# Antibody side chains at the surface of a bacterial oxidoreductase

A phenylalanine on a target loop lay where the antibody's heavy and light chains met, touched by both. It belonged to an oxidoreductase from Rhodobacterales that is probably involved in sulfite reduction.

Target sequence: MTQIVSDFGFSPLDKVINYEFYDKASETTKAIDLPSDADLKLFVGDLNQLKIIRIDFPSFADGRGFTLAKLVRIRGFKGHLRAKGHIISDQYAMARRSGFDDVEISQDLADRQPEAEWLFRSNWKEYNFQKRVGFNKMLAINL

Starting antibody Fv: VH: QVQLVQSGAEVKKPGASVKVSCKAFGYTPSARPIHWVRQAPGQGLEWVGWIQPFNGKTNYAQKFQGRVTMTRDTSISTAYMELSRLRSDDTAVYYCARGTPQSNGLAIWGQGTMVTVSS VL: DIQMTQSPSSVSASVGDRVTIACRASESVFYYLNWYQQRPGKAPQLLIYAADVLESGVPSRFSGSGSGTDFTLTINSLQPEDFATYYCQQMVYGTATFGGGTKLEIK

Here is the predicted structure of the unmutated complex.
């Protein structure tokens, strides 16, 4: 079962959300998918009508989704922001700091990196006294 | 079944500290935090904060920053909440609570610990 | 911290009545909204999580709805055991704040 990772641990994905790809969104769209290379200038919809934006991470090496999340927040989106796909447990703290509210992972990934690993590795980074140096230090740790 | 059992009632003077314990029975390893929630007489529920027993991470409600410390001892399956510099308006029942892997709400509650602060 | 506002603060009703209780969040909590029942002298009990999912053992006369900022709890055909105080709670993104409560009293 697909898992949602939050500060509270894993939760099963027990709600069906019908995401539209951002370039096919209409004025009635409440949930969109953004690819990691999305150009927000090309989105013609109104961000403040959306309930959720989900940003895809197509591979573990693709970090563009973190920057996109910051841009979405800077443009005033106050709804739910979800990361989906190839994100490992070491990246959870960075996802939160980038503006993501939670992370959606496959059952296969959840099986390889169970709940304890997400929390253990996140805690390791949160007790680093250098965490106040900011985003650039965090990116170096996760790369 | 998971069960949370709390320490007994406390009477404290203003300026003192209190430390309430919450012992888990039937506990299975879970990433679910232990939450602390208080309720003053005749009042509503007020979230104090949580502690993640796996790694000791805490998050406190803004109102309690600087006065509350949450700790745990995983060897005895026990979480603690310590509130310092007590005032009369800290008089309340203090609950510990947690969720389950199947429920995203606080499904399991301790019996509550009455803390009375009086001069 | 996200502020949770419940209305009404109290309601009087009779056995068999239908009651609705509202909860509003100061910012979107998506569907991460829980409802609790508290009888006098007892710890709270979880009724509903994820806005509309009934906790195991909760009677079907309880239902929840909403998402984002506006949520409701509905109790159909009130029973004597339903006279209690009800709380909403957001539980998203590392905080878990409660609404002010709604006391449901017998008329």
């Amino acid at each position: 079962m697909t898992q949602i990772v939050s500060d509270f641990g894993f939760s099963p994905l027990d709600k069906v959300i019908n995401y539209e790809f951002y370039d096919k969104a209409s004025e009635t769209t409440k949930a969109i998918d953004l690819p990691s290379d999305a150009d927000l200038k090309l989105f013609v919809g109104d961000l403040n009508q959306l309930k959720i934006i989900r940003i895809d991470f197509p591979s573990f090496a693709d970090g563009r989704g973190f920057t996109l999340a910051k841009l979405v927040r800077i443009r005033g989106f106050k709804g739910h922001l979800r990361a989906k796909g190839h994100i490992i447990s070491d990246q959870y703290a960075m996802a939160r700091r980038s503006g993501f509210d939670d992370v959606e992972i496959s059952q296969d990934l959840a099986d390889r990196q169970p709940e304890a690993e997400w929390l253990f590795r996140s805690n390791w980074k949160e007790y680093n006294f250098q965490k106040r140096v900011g985003f650039n230090k965090m990116l170096a740790i996760n790369l | 079944q998971v069960q949370l059992v709390q320490s007994g009632a406390e009477v404290k003077k203003p300026g003192a500290s209190v430390k309430v314990s919450c012992k888990a029975f039937g506990y299975t390893p879970s990433a679910r935090p232990i939450h602390w929630v208080r309720q003053a007489p005749g009042q509503g529920l007020e979230w104090v904060g949580w502690i993640q027993p796996f790694n000791g991470k805490t998050n406190y409600a803004q109102k309690f920053q600087g006065r509350v410390t949450m700790t745990r001892d995983t060897s005895i399956s026990t979480a603690y909440m310590e509130l310092s510099r007590l005032r009369s308006d800290d008089t309340a029942v203090y609950y510990c609570a947690r969720g389950t892997p199947q429920s995203n709400g606080l499904a399991i509650w301790g019996q509550g610990t009455m803390v009375t602060v009086s001069s | 911290d996200i502020q949770m506002t419940q209305s009404p603060s109290s309601v009087s009703a009779s056995v068999g009545d239908r009651v609705t209780i509202a909860c509003r969040a100061s910012e979107s909590v998506f569907y991460y909204l829980n409802w609790y029942q508290q009888r006098p002298g007892k710890a709270p009990q979880l009724l509903i999580y994820a806005a509309d999912v009934l906790e195991s053992g909760v009677p079907s006369r309880f239902s929840g709805s909403g998402s984002g900022t506006d949520f409701t709890l509905t109790i159909n055909s009130l029973q004597p055991e339903d006279f209690a105080t009800y709380y909403c709670q957001q539980m998203v993104y590392g905080t878990a704040t409660f609404g002010g409560g709604t006391k449901l009293e017998i008329k």

Every structure and every change in binding described here came from computation, not measurement. Antibody residues carry the prefix H: or L: and are numbered sequentially along each chain, without a standard antibody scheme. Target residues have no prefix.

In the starting design, that phenylalanine, F8, rested against H:P33, H:H35 and L:M91. On one side, the heavy chain covered the helical residues E115, A116 and L119 and reached N123 and E126 beyond them. On the other, the light chain met K15 and a patch formed by I17, I52 and H80. Each variant was built on the working design, the best one up to that point, and compared with it.

## H:R32K

With H:R32K in CDR-H1, predicted affinity rose. Lysine preserved the arginine's hydrogen bond to the F10 backbone and its salt bridge with E115, and it also lay against E115. Nearby, H:N104 came into contact with F8. The slimmer cation may have satisfied the same polar partners while letting its neighbours settle around F8. The edit entered the working design.

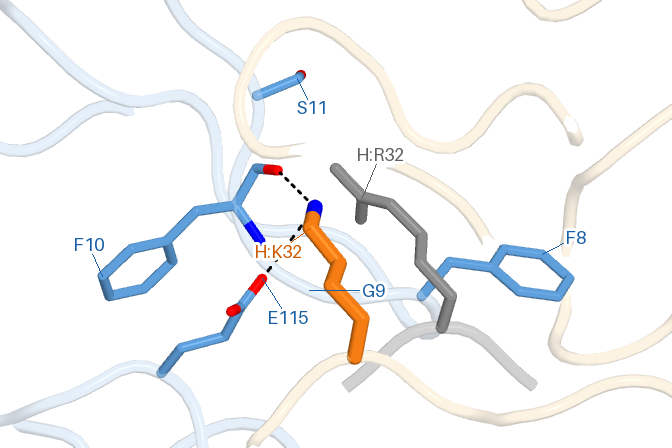
H:R32K is shown with the old side chain in gray, the new one in orange, and target residues F8, G9, F10, S11 and E115 in blue. Only one of the repeated predictions is pictured each time, with dashes for its possible hydrogen bonds; the text counts only contacts that most of the models share.

## L:V92T

The CDR-L3 edit L:V92T left computed binding about level. Valine only grazed F8, as did threonine, which has a similar shape but carries a hydroxyl. The new polar group found no evident partner on the target, and valine stayed.

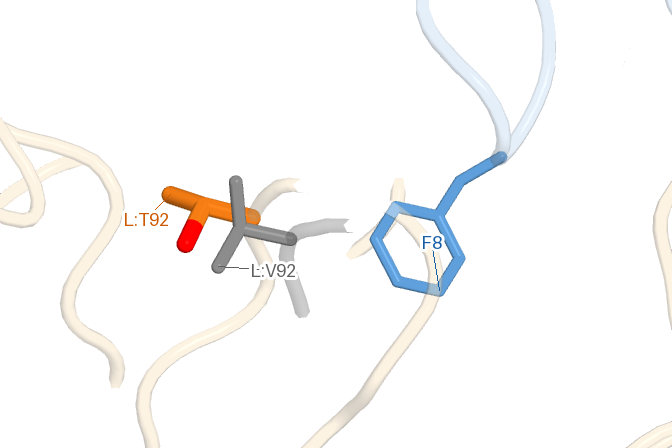
L:V92T is shown beside target residue F8.

## L:Y32E

Predicted affinity hardly moved with L:Y32E. The CDR-L1 tyrosine had leaned on H80 and formed a hydrogen bond with D102, whereas glutamate made no lasting contact with the target. A carboxylate is a poor partner for the acidic D102, but the contacts did not explain why losing these interactions cost so little. The edit was not kept.

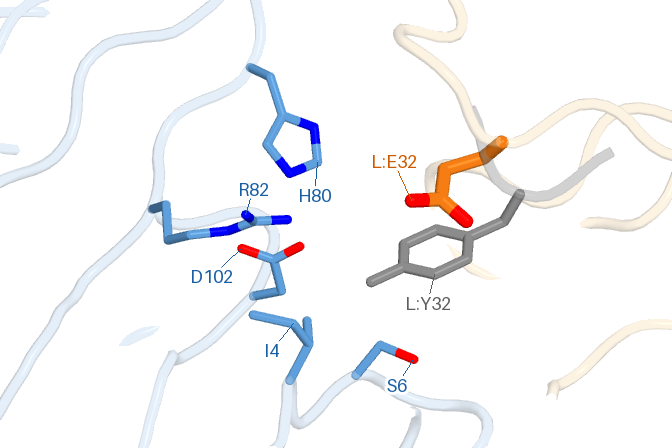
L:Y32E is shown with target residues I4, S6, H80, R82 and D102.

## L:Y32L

After L:Y32L, the modelled interface was about as good as before. Leucine had no hydroxyl to offer D102 and merely brushed H80. With both an acidic and an aliphatic replacement tolerated, the tyrosine seemed to contribute less than its contacts suggested. It nevertheless remained in the working design.

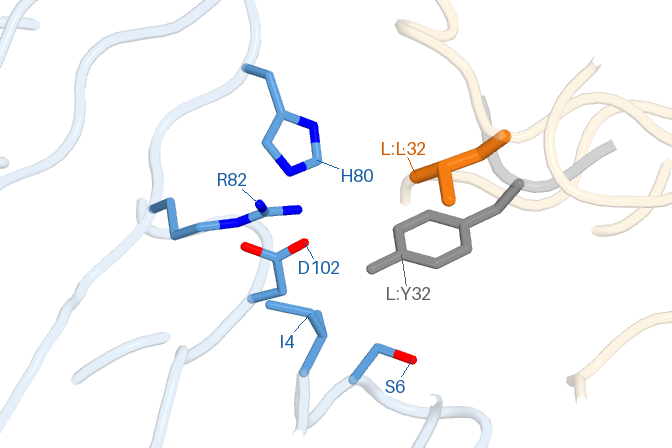
L:Y32L appears among target residues I4, S6, H80, R82 and D102.

## H:S103R

H:S103R in CDR-H3 made no appreciable difference to computed binding. Serine had only a glancing contact with S11, and arginine, despite its length and charge, achieved no more. The position appeared to lie at the margin of the interface, and serine was retained.

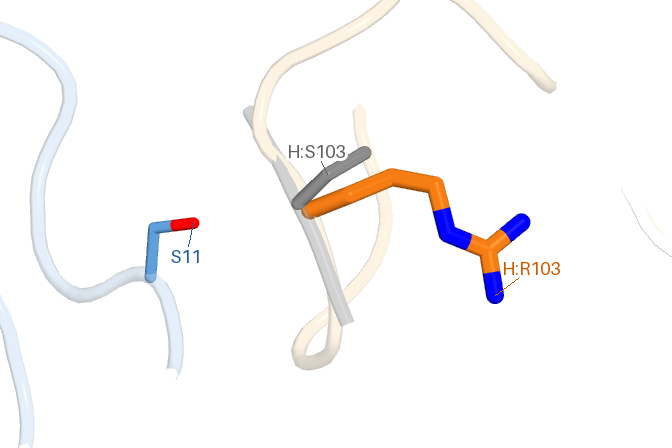
H:S103R is shown next to target residue S11.

## H:Q52K

The modelled interface improved with H:Q52K in CDR-H2. Glutamine had simply rested on L119. Lysine kept that contact and added hydrogen bonds to the L119 backbone and to N123. Carbonyl groups near the end of a helix often have room for another donor, and the long, flexible lysine probably brought its ammonium group within reach of such a site. The edit was carried forward.

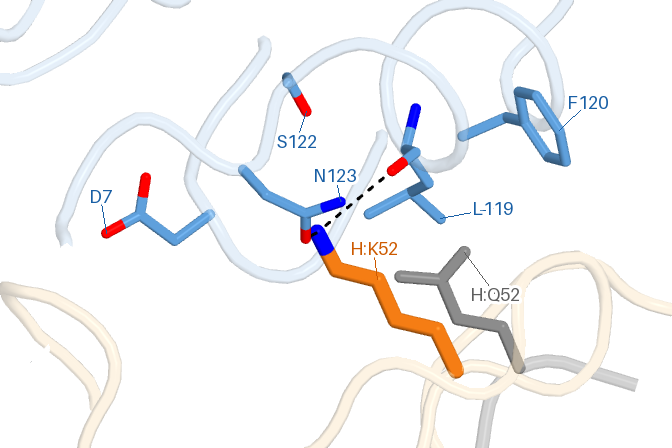
H:Q52K is shown with target residues D7, L119, F120, S122 and N123.

## H:K32R

Restoring arginine through H:K32R made predicted affinity fall sharply. Arginine matched the lysine's contacts with F10 and E115, so the visible differences lay elsewhere. H:N104 left F8 and formed a hydrogen bond with S11, while H:K52 lost its hydrogen bond to N123 and H:K57 no longer lay against that residue.

The broad guanidinium group may have shifted the heavy chain's seating, which would show how an edit that conserves charge can act at a distance. Lysine stayed.

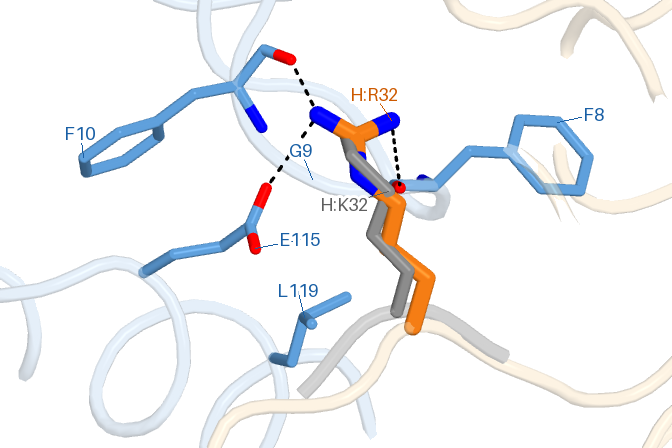
H:K32R is shown with target residues F8, G9, F10, E115 and L119.

## H:K52W + L:Y32K

Computed binding went down steeply with H:K52W + L:Y32K. The variant could not be placed reliably on the target, so its contacts were unknown. The edits removed the lysine that bonded to L119 and N123 and the tyrosine that met H80 and D102. A bulky indole may have fitted poorly against the helix, and the new lysine may have been unwelcome near R82, but the effects could not be separated. Neither edit was kept.

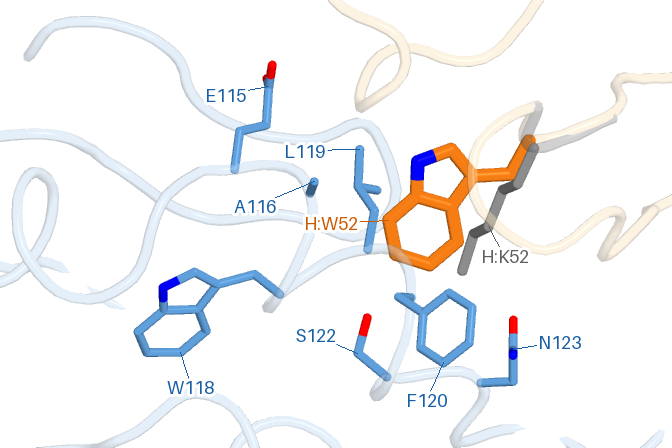
H:K52W is shown with the variant laid onto the earlier design's pose, near target residues including W118, L119, F120 and N123.

## H:P33A

With H:P33A in CDR-H1, the modelled interface deteriorated markedly. Proline had pressed against F8, whereas alanine held no stable contact with the target. A proline ring offers a compact nonpolar surface to aromatic side chains and also restrains its own backbone, so the edit may have cost both packing and loop shape. Proline was retained.

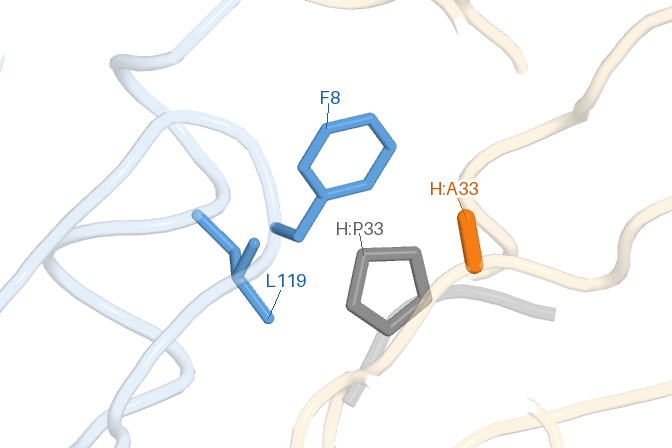
H:P33A appears with target residues F8 and L119.

## L:Y93F

L:Y93F in CDR-L3 left predicted affinity essentially unchanged. Tyrosine had lain against D101, while phenylalanine only skimmed D7. Neither the hydroxyl nor the contact with D101 appeared to be worth much, and the working design stayed as it was.

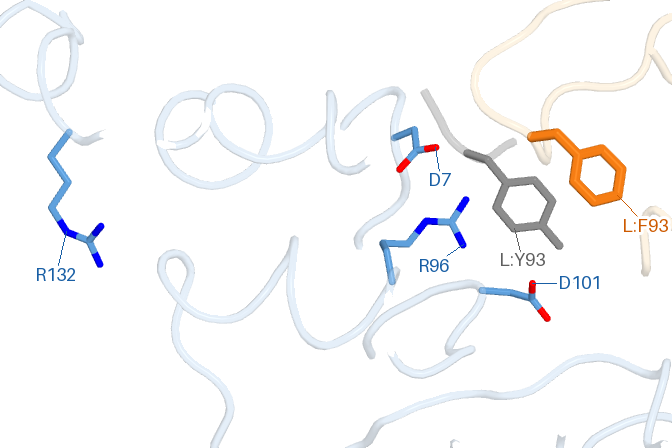
L:Y93F is shown with target residues D7, R96, D101 and R132.

## H:F54W

Predicted affinity fell a long way with H:F54W in CDR-H2. Phenylalanine had sat on A116, but tryptophan lay against L119, F120 and M138. The target's C-terminal tail also became involved: H:A24 touched L143, and the backbones of H:G26 and H:T28 formed hydrogen bonds with N142.

These additional contacts brought no net benefit. The indole may have been too large to sit by A116, and the tail contacts may have reflected a less favorable arrangement. The edit was dropped.

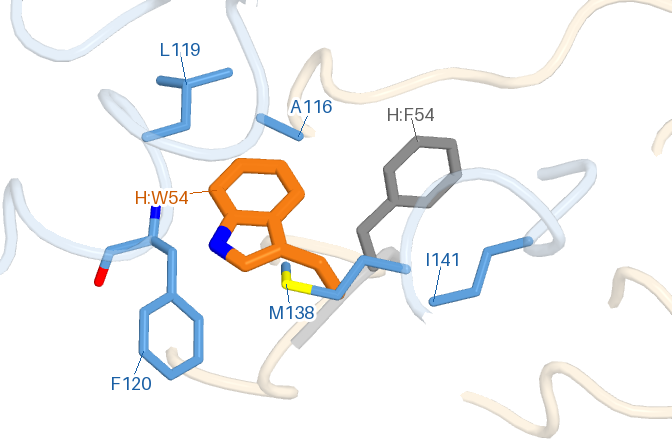
H:F54W is shown with target residues A116, L119, F120, M138 and I141.

## H:F54V + L:V53N

Computed binding went up with H:F54V + L:V53N. Valine at H:54 kept the contact with A116 and also met L119 and F120, suggesting that a short, branched side chain nested well on this face of the helix. In CDR-L2, the old valine had scarcely reached D14, whereas asparagine, whose amide can both donate and accept, formed hydrogen bonds with D14 and K15. L:Y32 also gained a hydrogen bond to R82.

Either edit, or both, could have produced the gain. They entered the working design together.

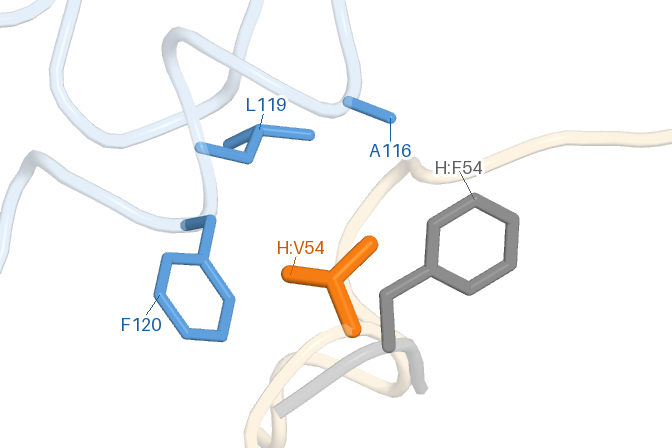
H:F54V is shown against target residues A116, L119 and F120.

## H:N104Y

The modelled interface deteriorated with H:N104Y in CDR-H3. Asparagine had fitted against F8, but tyrosine made only marginal contact with F8 and S11. Aromatic rings often pair well, yet the space beside F8 was probably too confined for another. Asparagine stayed.

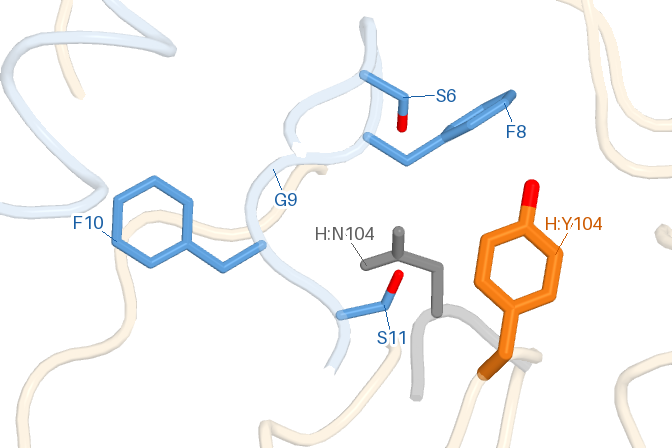
H:N104Y appears beside target residues S6, F8, G9, F10 and S11.

## L:F30M + L:D52Y

Predicted affinity fell with L:F30M + L:D52Y. In CDR-L1, phenylalanine had spanned I17, K51, I52 and H80, of which methionine retained only I52 and H80. In CDR-L2, tyrosine replaced the aspartate's salt bridge to K15 with a hydrogen bond and packing. L:N53 and the L:A50 backbone lost their hydrogen bonds to K15, and L:Y32 came away from H80, although L:Y93 gained a hydrogen bond there.

Reduced nonpolar coverage and a disrupted network around K15 were both plausible causes. Neither edit was tested alone, and neither was kept.

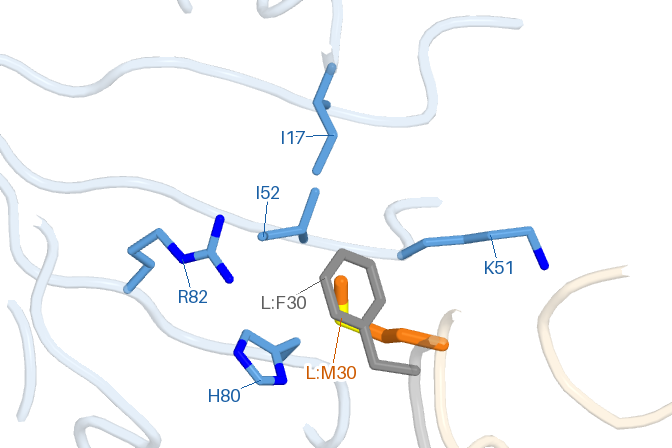
L:F30M is shown with target residues I17, K51, I52, H80 and R82.

## L:Y93N

With L:Y93N, computed binding went up. In the working design, the tyrosine now hovered near D7, R96, D101 and K125 without engaging any of them firmly. Asparagine formed a hydrogen bond with R96, while L:Y32 lost its bond to R82. Since phenylalanine had changed little here, the benefit probably came from a short side chain that placed an acceptor next to the arginine. The edit was kept.

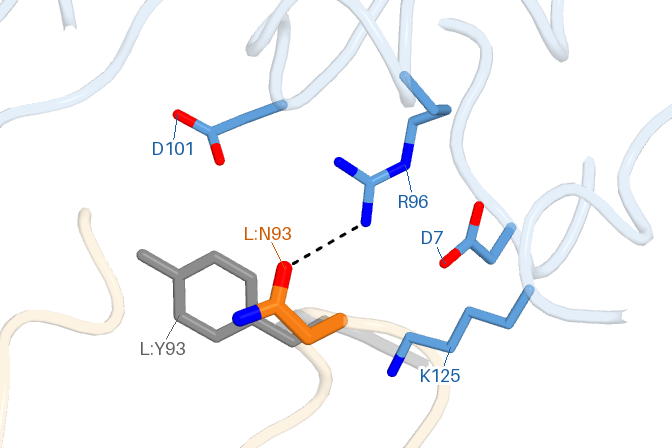
L:Y93N is shown with target residues D7, R96, D101 and K125.

## The resulting design

The best design overall carried H:R32K + H:Q52K + H:F54V + L:V53N + L:Y93N. Its predicted affinity stood far above that of the start, and its interface was modelled with confidence.

Final sequence: VH: QVQLVQSGAEVKKPGASVKVSCKAFGYTPSAKPIHWVRQAPGQGLEWVGWIKPVNGKTNYAQKFQGRVTMTRDTSISTAYMELSRLRSDDTAVYYCARGTPQSNGLAIWGQGTMVTVSS VL: DIQMTQSPSSVSASVGDRVTIACRASESVFYYLNWYQQRPGKAPQLLIYAADNLESGVPSRFSGSGSGTDFTLTINSLQPEDFATYYCQQMVNGTATFGGGTKLEIK

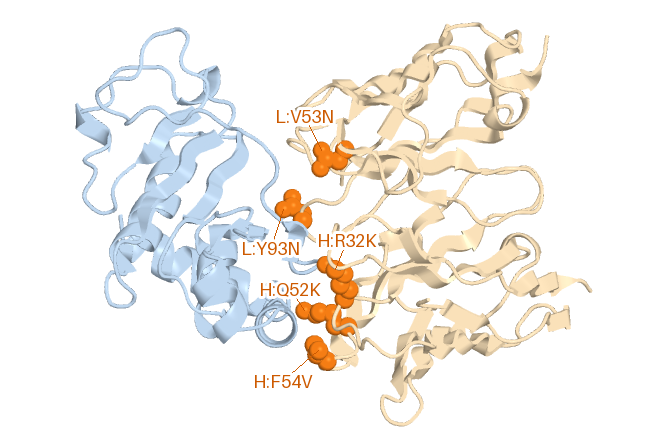
The whole final complex is shown with the target in pale blue, the antibody in pale orange and the side chains that differ from the start as orange spheres.

## What this target wants from a binder

The predictions favored a close enclosure of F8, supplied by H:P33, H:H35, H:W50, H:N104 and L:M91. Along the helix and the loop after it, they favored lysine at H:32 for E115 and the F10 backbone, and lysine at H:52 for the L119 backbone, S122 and N123, with H:K57 pairing with E126. A compact nonpolar residue at H:54 and an amide at L:53, facing D14 and K15, were favored as a pair.

Elsewhere on the light chain, the best model kept an aromatic ring at L:30 and an acid at L:52, and placed a small hydrogen-bond acceptor at L:93 for R96. Positions L:32, L:92 and H:103 were indifferent to the single edits tried.

The predictions argued against arginine at H:32, trimming H:P33 to alanine, and bulky replacements such as tryptophan at H:54 or tyrosine at H:104. They also disfavored the combinations H:K52W + L:Y32K and L:F30M + L:D52Y. On the whole, they favored close fit and well-placed polar groups over added bulk.